How does a nanobody grip a surface that mixes exposed hydrophobic side chains with small hydroxyls and acidic groups? That is the problem on this acylphosphatase from Hyphomicrobiales, where the site spans a helix and neighbouring strands. A binder has to cover the nonpolar parts without leaving the polar ones short of partners. All structures and binding outcomes described here come from a model that predicts structures, and none has been measured.

Target sequence: MSVDLFAFHVRITGKVQGVSYRAWTRDEAVQLGLTGWVRNEGDGSVSALIVGTSKSTSAMLERLWDGPSGSKVRAVDPQAIILDRALDGFVIADTV

Starting nanobody: EVQLVESGGGLVQPGGSLRLSCAASGVDSSRTSPGWFRQAPGKGREFVATHSLFDGEVRTNYADSVKGRFTISRDNAGNSVYLQMNSLRAEDTAVYYCLFVRTRRGAAGSSGYYWGQGTQVTVSS

Modelled complex:
Amino acid sequence: MSVDLFAFHVRITGKVQGVSYRAWTRDEAVQLGLTGWVRNEGDGSVSALIVGTSKSTSAMLERLWDGPSGSKVRAVDPQAIILDRALDGFVIADTV
Amino acid sequence: EVQLVESGGGLVQPGGSLRLSCAASGVDSSRTSPGWFRQAPGKGREFVATHSLFDGEVRTNYADSVKGRFTISRDNAGNSVYLQMNSLRAEDTAVYYCLFVRTRRGAAGSSGYYWGQGTQVTVSS
């Protein structure tokens, strides 16, 4: 039995910067066994790449609506993408 | 229970057209970002098209191999999504799957996205 890896690029908008949303996101992703990254964007949104099993990515997409205390998530906009290999770990990436 | 059922596949000659449908039940398609993926025998699942939100705007995106030939569309009144496939080629032969990804928070225990069961498209002379 093979396990397919699924990948989503996700944009999260709302009050999501300056409220520990990236650290919270990393911790949730690690708990679910996901790889990828999360970063702040210059426009005030948060972007993430989540990679993992169907169960883990599905669960993560729902959790992203929660966020830590002090956040207010307005939208979670996922886009399914193709990755040809697994990534290492889940990291907080620098704002570009 | 959420179910997605694809239909409209079949056998077609190169250069022909097919229109795939994906009918949803148990989920409101207007609260999702739908897409189509495909899987050729012995290969992994490949992105085809999405009708998704990005930066709060609706966007359609296509794999380079199908751009200009395939068109994704949706009919929220009919709770359905479509893929119009024109100028079909042998390399388009695959099982086609629809995907609905939630754009609104689901109930406790809900999936973040749902796959259909697939419909076969065969392009052969």
């Amino acid at each position: 039995m093979s396990v397919d890896l699924f990948a989503f690029h996700v944009r999260i908008t709302g009050k999501v910067q300056g409220v520990s949303y990236r650290a919270w996101t990393r911790d949730e992703a690690v708990q679910l066994g996901l790889t990828g990254w999360v970063r702040n964007e210059g426009d005030g949104s948060v972007s993430a790449l989540i990679v993992g099993t169907s169960k883990s990515t599905s669960a993560m997409l729902e959790r992203l609506w929660d966020g830590p205390s002090g956040s207010k998530v307005r939208a979670v906009d996922p886009q399914a993408i193709i990755l040809d290999r697994a990534l290492d770990g889940f990291v907080i990436a620098d704002t570009v | 229970e959420v179910q997605l059922v694809e239909s409209g596949g079949g056998l077609v000659q190169p250069g022909g057209s097919l229109r795939l449908s994906c009918a949803a039940s148990g989920v409101d398609s207007s609260r999702t970002s739908p897409g189509w993926f495909r899987q050729a025998p012995g290969k992994g699942r490949e992105f085809v098209a999405t009708h998704s939100l990005f930066d709060g705007e609706v966007r359609t995106n296509y794999a380079d191999s199908v751009k200009g030939r395939f068109t994704i569309s949706r009919d929220n009144a009919g709770n359905s999504v479509y893929l119009q496939m024109n100028s079909l080629r042998a390399e388009d032969t695959a099982v086609y799957y629809c995907l609905f990804v939630r754009t609104r928070r689901g109930a406790a225990g809900s999936s973040g996205y749902y796959w259909g069961q697939g419909t076969q498209v065969t392009v052969s002379s």

Numbering runs sequentially along each chain, with no antibody scheme. In the starting model, the binder's framework residues Phe37, Phe47 and Trp115 rest against target Ala80, Ile82 and Phe6, respectively. CDR3 reaches target Phe8 and Pro78 on the strands and runs along the helix from Ser54 to Asp66. Each design is made from, and compared with, the best one so far, called the parent sequence.

## Design 1: F54S/R105N

F54S in CDR2 with R105N in CDR3 gives a poorer predicted binder. In the parent sequence, Arg105 lies against target Trp65 and forms a salt bridge with Asp66, while binder Phe54 only grazes target Arg11. The variant cannot be placed with confidence. Neutral asparagine cannot keep the salt bridge, which is a plausible cause, although the two substitutions are not separated.

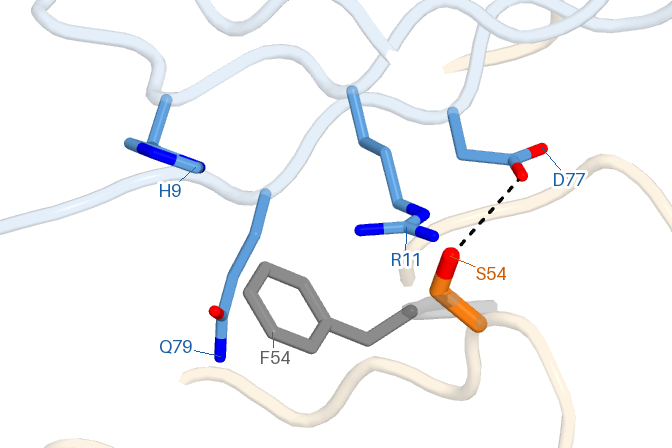
F54S near target His9, Arg11, Asp77 and Gln79, with the old side chain gray, the new one orange and target residues blue. Only one of the repeated predictions is pictured each time, with dashes for its possible hydrogen bonds; the text counts only contacts that most of the models share.

## Design 2: R105W/Y113H

With R105W/Y113H, both in CDR3, the nanobody is far less likely to bind, by the model. Binder Tyr113 normally contacts target Phe8, Ser54, Thr57, Ser58 and Leu61, hydrogen bonding to Ser54 and Thr57. No reliable pose emerges for the variant. Histidine offers less nonpolar surface and tryptophan has no charge to pair with target Asp66, so both may contribute.

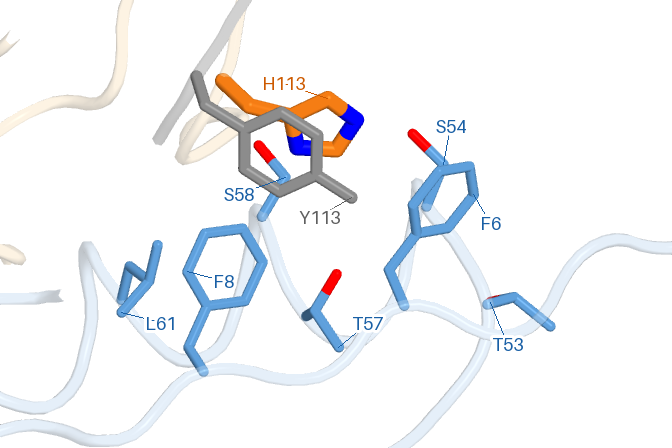
Y113H overlaid on the parent's pose, with target Phe6, Phe8, Ser54, Thr57, Ser58 and Leu61.

## Design 3: T103G/G106N

The CDR3 pair T103G/G106N is predicted to be severely damaging. Binder Thr103 makes only glancing contact with target Trp65 and Val76, while the Gly106 backbone hydrogen bonds to target Glu62. The model settles on no convincing complex. Glycine permits backbone angles that other residues disfavor, so adding one and removing another may reshape the loop.

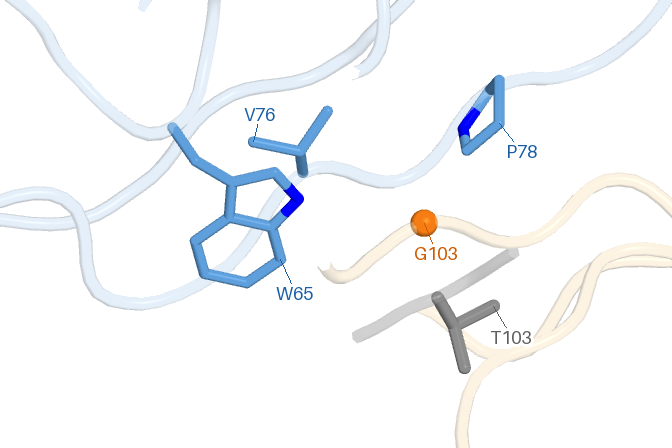
T103G beside target Trp65, Val76 and Pro78.

## Design 4: S52G/R102Y

S52G in CDR2 plus R102Y in CDR3 is inferior by the score. Binder Ser52 just brushes target Gln79, whereas Arg102 forms a salt bridge with target Glu62. The new contacts are unknown because the pose is uncertain, but tyrosine cannot reproduce that charge pair, making its loss a reasonable suspect.

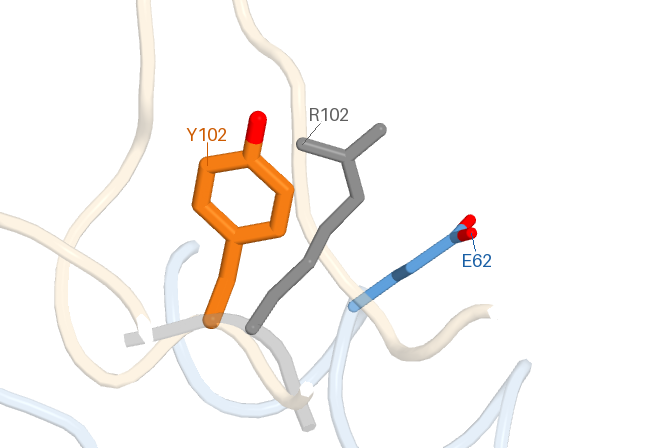
R102Y next to target Glu62.

## Design 5: R105L

R105L alone makes a much poorer predicted binder, with no dependable pose. Arginine can lay its long side chain against target Trp65 while presenting a positive charge to Asp66. Leucine offers only hydrocarbon, so this isolated substitution suggests that hydrophobicity is not enough at this end of the helix.

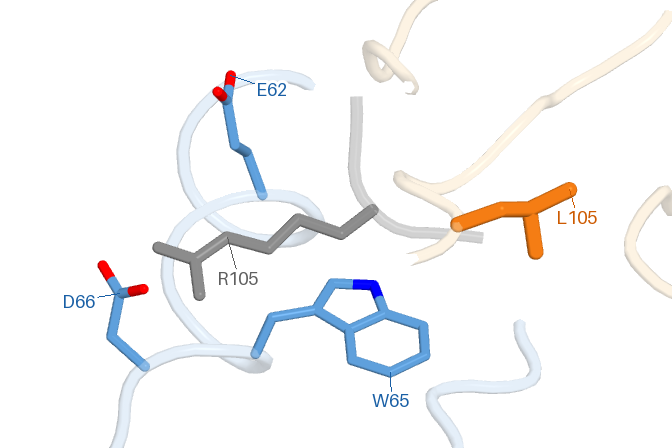
R105L with target Glu62, Trp65 and Asp66.

## Design 6: L53N/Y113L

With L53N in CDR2 and Y113L in CDR3, the modelled interface improves, and both enter the parent sequence. Position 53 has no stable target contact before or after. Leu113 gives up tyrosine's hydrogen bonds to target Ser54 and Thr57, but still packs against Phe8, Ser54 and Ser58, and its backbone now bonds to Ser58.

Elsewhere, binder Phe47 reaches target Ile81, and binder Ser52 and Ser111 gain hydrogen bonds to target Gln79 and Ser58, respectively. A smaller hydrophobe may let the surfaces settle together, though L53N could contribute indirectly.

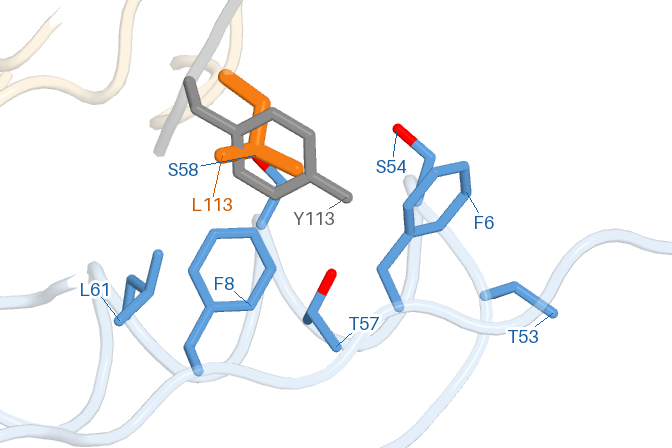
Y113L among target Phe6, Phe8, Ser54, Thr57, Ser58 and Leu61.

## Design 7: R105F/S110L

R105F/S110L, in CDR3, is far inferior by the score and yields no trustworthy pose. Phenylalanine could in principle stack on target Trp65, but it cannot replace arginine's salt bridge to Asp66. Binder Ser110 sits at the fringe of target Glu62, where leucine may also be a poor neighbour for the carboxylate.

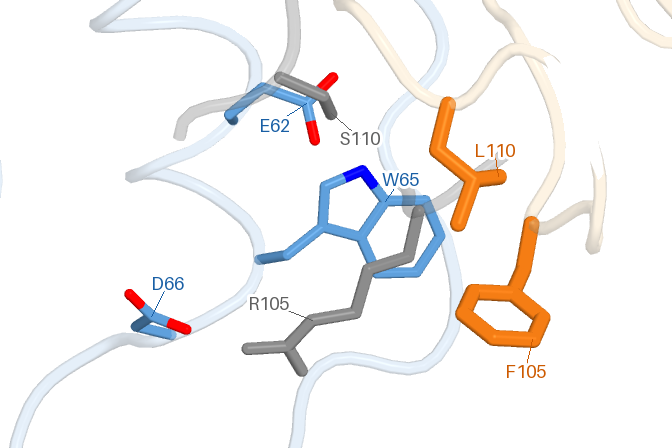
R105F/S110L overlaid on the parent's pose, with target Glu62, Trp65 and Asp66.

## Design 8: V101I

The single CDR3 substitution V101I is predicted to be advantageous and is carried forward. Both side chains pack against target Phe8 and Pro78. Isoleucine keeps valine's beta branch and adds one carbon, probably filling this nonpolar space more completely. Binder Arg105 also gains a hydrogen bond to the backbone of target Trp65, while binder Ser52 loses its bond to target Gln79.

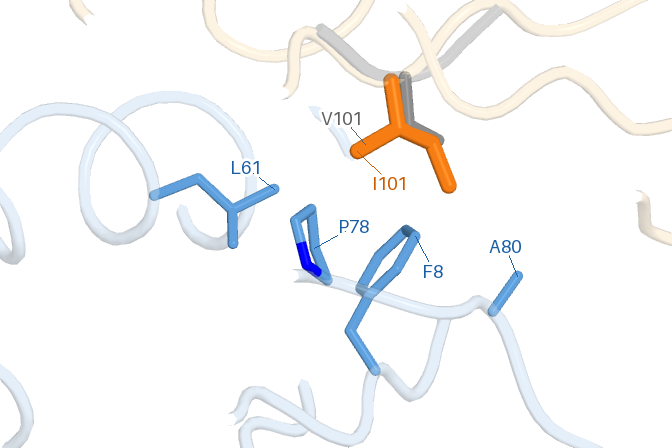
V101I amid target Phe8, Leu61, Pro78 and Ala80.

## Design 9: G112M/L113Q

After G112M/L113Q in CDR3, the modelled interface deteriorates sharply. Met112 keeps the backbone bond to target Ser58 and adds packing against Ser58, Leu61 and Glu62. Binder Gln113 hydrogen bonds to target Ser54 and Thr57 and still touches Phe8, but lacks leucine's backbone bond to Ser58 and its current contact with Leu61.

Further along, binder Arg102 loses its salt bridge to target Glu62, and binder Arg105 its bond to the Trp65 backbone. The local gains may come at the expense of the whole loop's fit.

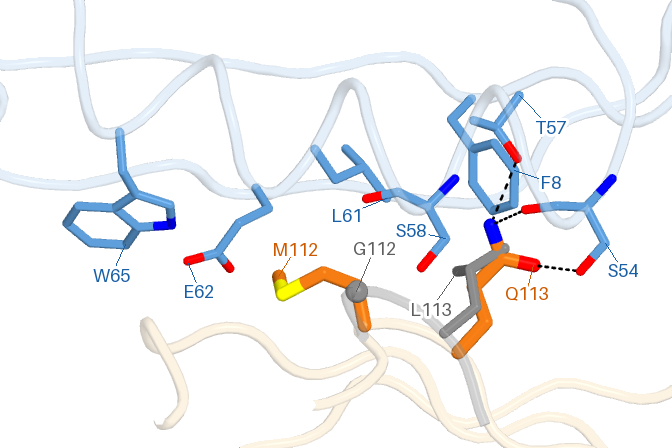
G112M/L113Q with target Phe8, Ser54, Thr57, Ser58, Leu61, Glu62 and Trp65.

## Design 10: T50G/I101E

T50G in CDR2 with I101E in CDR3 is much less likely to bind, by the model, which finds no clear docking arrangement. Binder Thr50 only skims target Gln79 and Ala80, but Ile101 sits against target Phe8 and Pro78. Burying a carboxylate there would strip away its water without supplying a partner, a likely part of the problem.

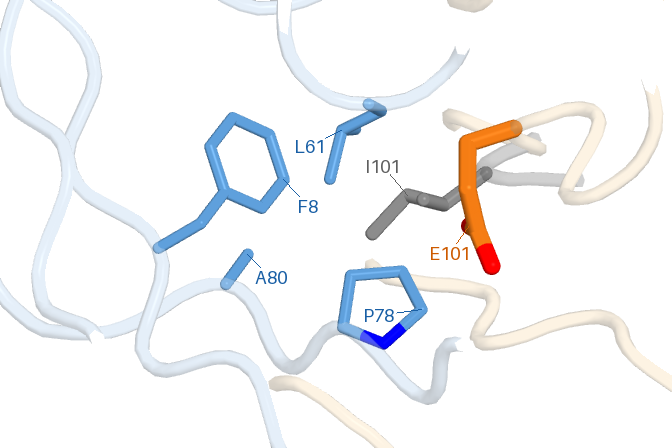
I101E near target Phe8, Leu61, Pro78 and Ala80.

## Design 11: S111Y

S111Y, alone in CDR3, is predicted to be highly damaging. Serine has only marginal contact with target Ser58 and Glu62, and tyrosine merely grazes Glu62. The losses lie elsewhere: binder Gly112 and Leu113 both lose their backbone bonds to target Ser58, and binder Leu99 leaves target Phe8. A bulky ring apparently displaces the neighbouring backbone, so a position with little contact can still be restrictive.

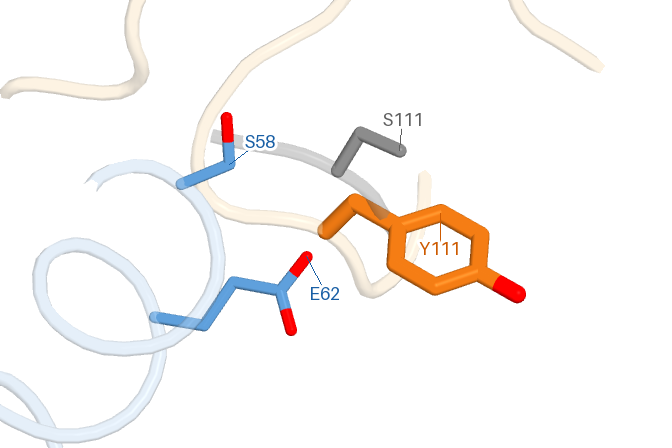
S111Y beside target Ser58 and Glu62.

## Design 12: I101M/R105P

Combining I101M and R105P in CDR3 produces a far poorer predicted binder. Met101 still contacts target Phe8 and Pro78. Binder Pro105 still touches target Trp65, but loses the hydrogen bond to its backbone and the Asp66 salt bridge.

Binder Arg102 also loses its salt bridge, Gly112 its bond to target Ser58, and Leu99 its contact with target Phe8. New contacts from binder Asn61 to target Gln79 and Ala80, and from Arg102 to target Trp65, do not compensate. Proline may distort the loop as well as removing a charge.

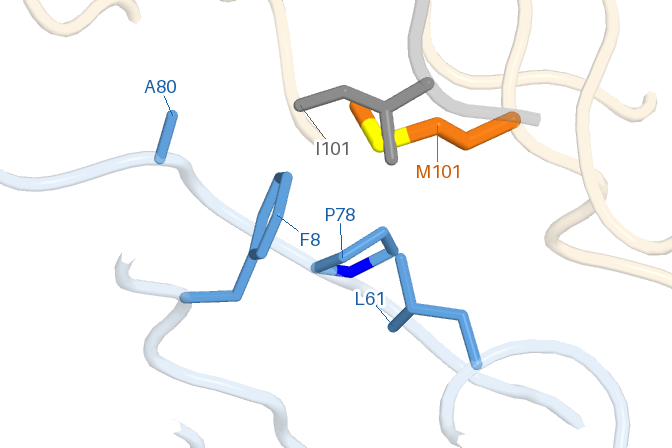
I101M with target Phe8, Leu61, Pro78 and Ala80.

## Design 13: L99R/I101V

L99R/I101V is markedly inferior by the score, and its pose is unresolved. In the parent sequence, both CDR3 residues rest on target Phe8. Valine at 101 supported a complex in earlier designs, so suspicion falls mainly on Arg99, which brings a long, charged side chain to a nonpolar contact. The reversion probably adds to the cost.

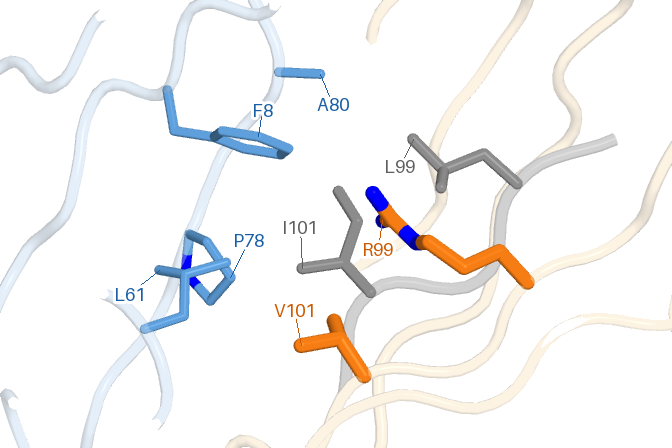
L99R/I101V near target Phe8, Leu61, Pro78 and Ala80.

## Design 14: I101S/L113M

I101S/L113M leaves the nanobody far less likely to bind, by the model, with no credible placement. These CDR3 positions share target Phe8, with Ile101 also covering target Pro78 and Leu113 reaching the helix. Small, polar serine would probably leave a gap. Methionine is a milder change, but its own effect is not isolated.

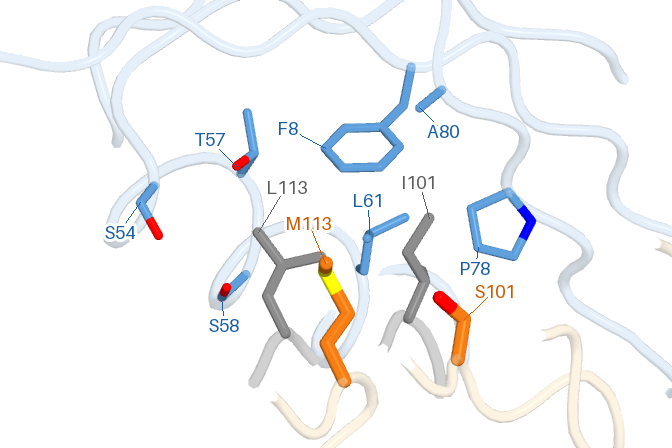
I101S/L113M among target Phe8, Ser58, Leu61, Pro78 and Ala80.

## Design 15: L113T

With L113T alone, the modelled interface deteriorates greatly. Thr113 touches and hydrogen bonds to target Ser58 but no longer reaches Phe8 or Leu61, and the pose shifts. Binder Arg105 loses its salt bridge, Gly112 loses its bond to target Ser58, and Phe54 moves from target Arg11 to Ala75. Leucine's nonpolar reach seems to help hold the whole nanobody in register.

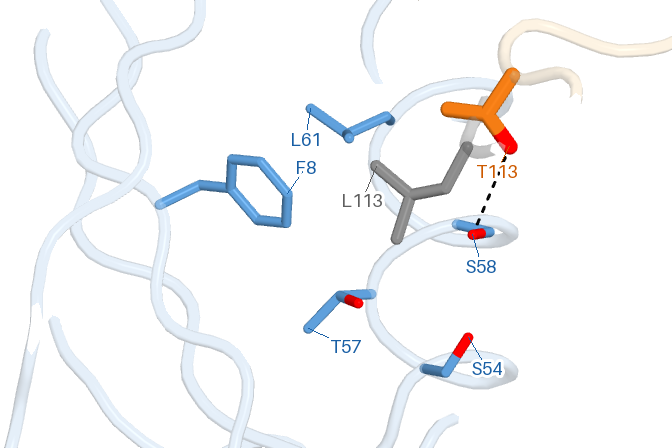
L113T with target Phe8, Ser54, Thr57, Ser58 and Leu61.

## Design 16: S111D/G112S

The adjacent CDR3 substitutions S111D/G112S give a better predicted binder, which becomes the parent sequence. Ser112 keeps the backbone bond to target Ser58, adds hydrogen bonds to the Ser58 backbone and to Glu62, and packs against Ser58 and Leu61. Binder Asp111 hardly touches the target.

Binder Gly106 regains a backbone bond to target Glu62, while Leu113 gives up contact with target Leu61. A small hydroxyl side chain appears to suit this partly polar helix face, although Asp111 may share the credit.

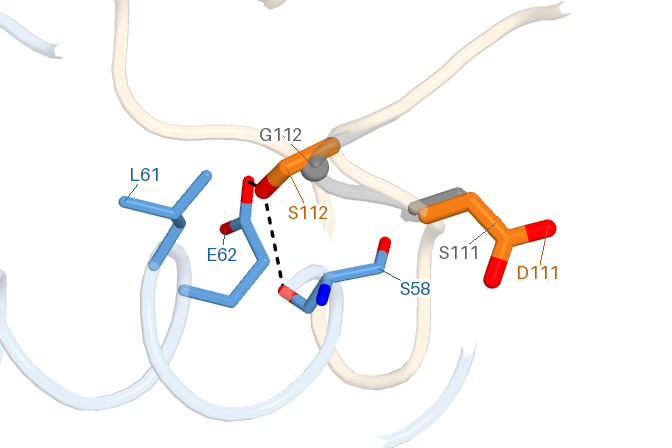
S111D/G112S against target Ser58, Leu61 and Glu62.

## Design 17: F54V/S112G

F54V in CDR2 with the reversion S112G is predicted to be damaging. Binder Phe54 by now packs against target Arg11 and Asp77, whereas the shorter valine makes no lasting contact. Gly112 retains backbone bonding to target Ser58 but loses serine's packing and its bond to Glu62. Binder Leu113 trades target Ser54 for Leu61, and binder Thr50 leaves target Gln79. Either substitution could account for the decline.

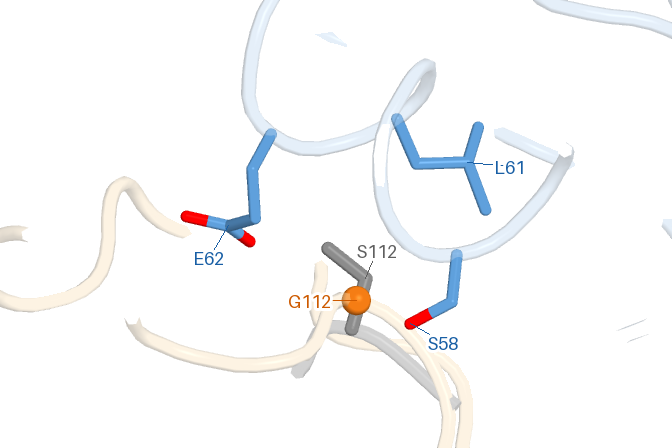
S112G beside target Ser58, Leu61 and Glu62.

## Design 18: S52G/R104W

S52G in CDR2 with R104W in CDR3 is superior by the score, and both are kept. Before and after, binder position 52 only brushes target Gln79, and position 104 only brushes target Glu62 and Trp65, so the contacts do not explain the gain. The acceptance of S52G here does point toward R102Y as the problem in design 4, though the background differs.

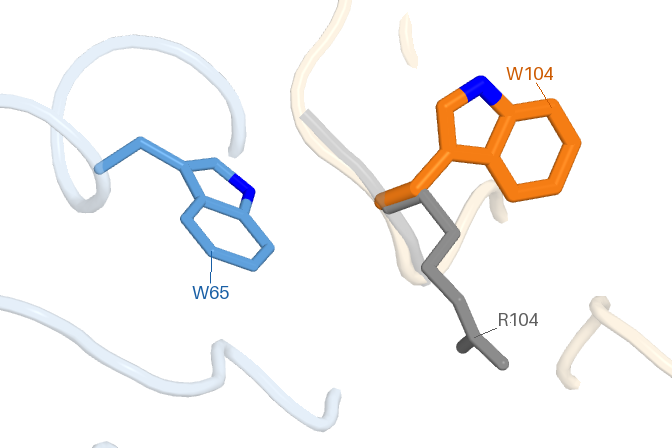
R104W next to target Trp65.

## Design 19: A107P/L113D

A107P/L113D, in CDR3, is a much poorer predicted binder that the model cannot position reliably. Binder Ala107 scarcely contacts target Glu62, whereas Leu113 packs against target Phe8, Ser54 and Ser58. Aspartate would put a short, charged group beside that aromatic ring, and proline may impose a separate constraint on the loop.

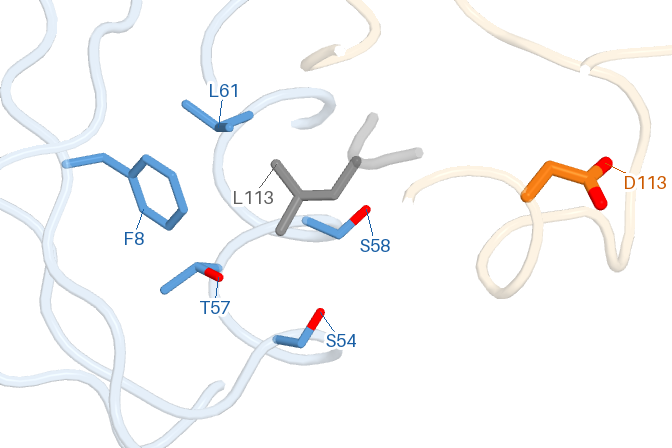
L113D overlaid on the parent's pose, with target Phe8, Ser54, Thr57, Ser58 and Leu61.

## What the predictions favor

The best overall is design 18, carrying S52G/L53N/V101I/R104W/S111D/G112S/Y113L. It is a far better predicted binder than the starting nanobody, with a confidently modelled interface.

Final sequence: EVQLVESGGGLVQPGGSLRLSCAASGVDSSRTSPGWFRQAPGKGREFVATHGNFDGEVRTNYADSVKGRFTISRDNAGNSVYLQMNSLRAEDTAVYYCLFIRTWRGAAGSDSLYWGQGTQVTVSS

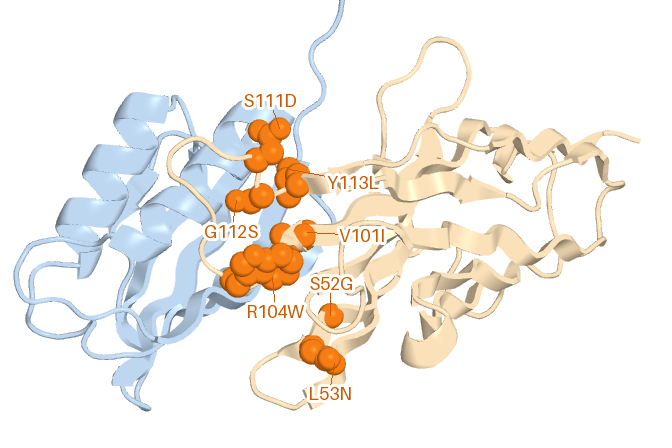
The final complex, with the target pale blue, the binder pale orange and side chains that differ from the start as orange spheres.

The predictions favor a hydrophobic cluster around target Phe8, built from binder Leu99, Ile101 and Leu113. Isoleucine over valine at 101 is the only gain isolated by a single substitution. Binder aromatics extend the cover: Phe37 and Trp115 on target Phe6, Phe47 on target Ala80 through Ile82, and Phe54 on target His9, Arg11 and Asp77.

Around that cluster, they favor complementary charges, with binder Arg102 facing target Glu62, binder Asp55 facing target Arg11, and binder Arg105 lying on target Trp65 while pairing with Asp66. Along the helix they favor small binder residues, namely Gly106, Asp111 and Ser112, which probably let the CDR3 backbone approach closely enough to hydrogen bond with target Ser58 and Glu62.

They disfavor polar or charged side chains in the Phe8 cluster, a bulky ring at binder position 111, and replacement of Arg102 or Arg105. The evidence is cleanest for L113T, S111Y and R105L, each tried alone, while the rest is inferred from paired substitutions. In these models, extra contacts do not pay when they come with the loss of the salt bridges along the helix.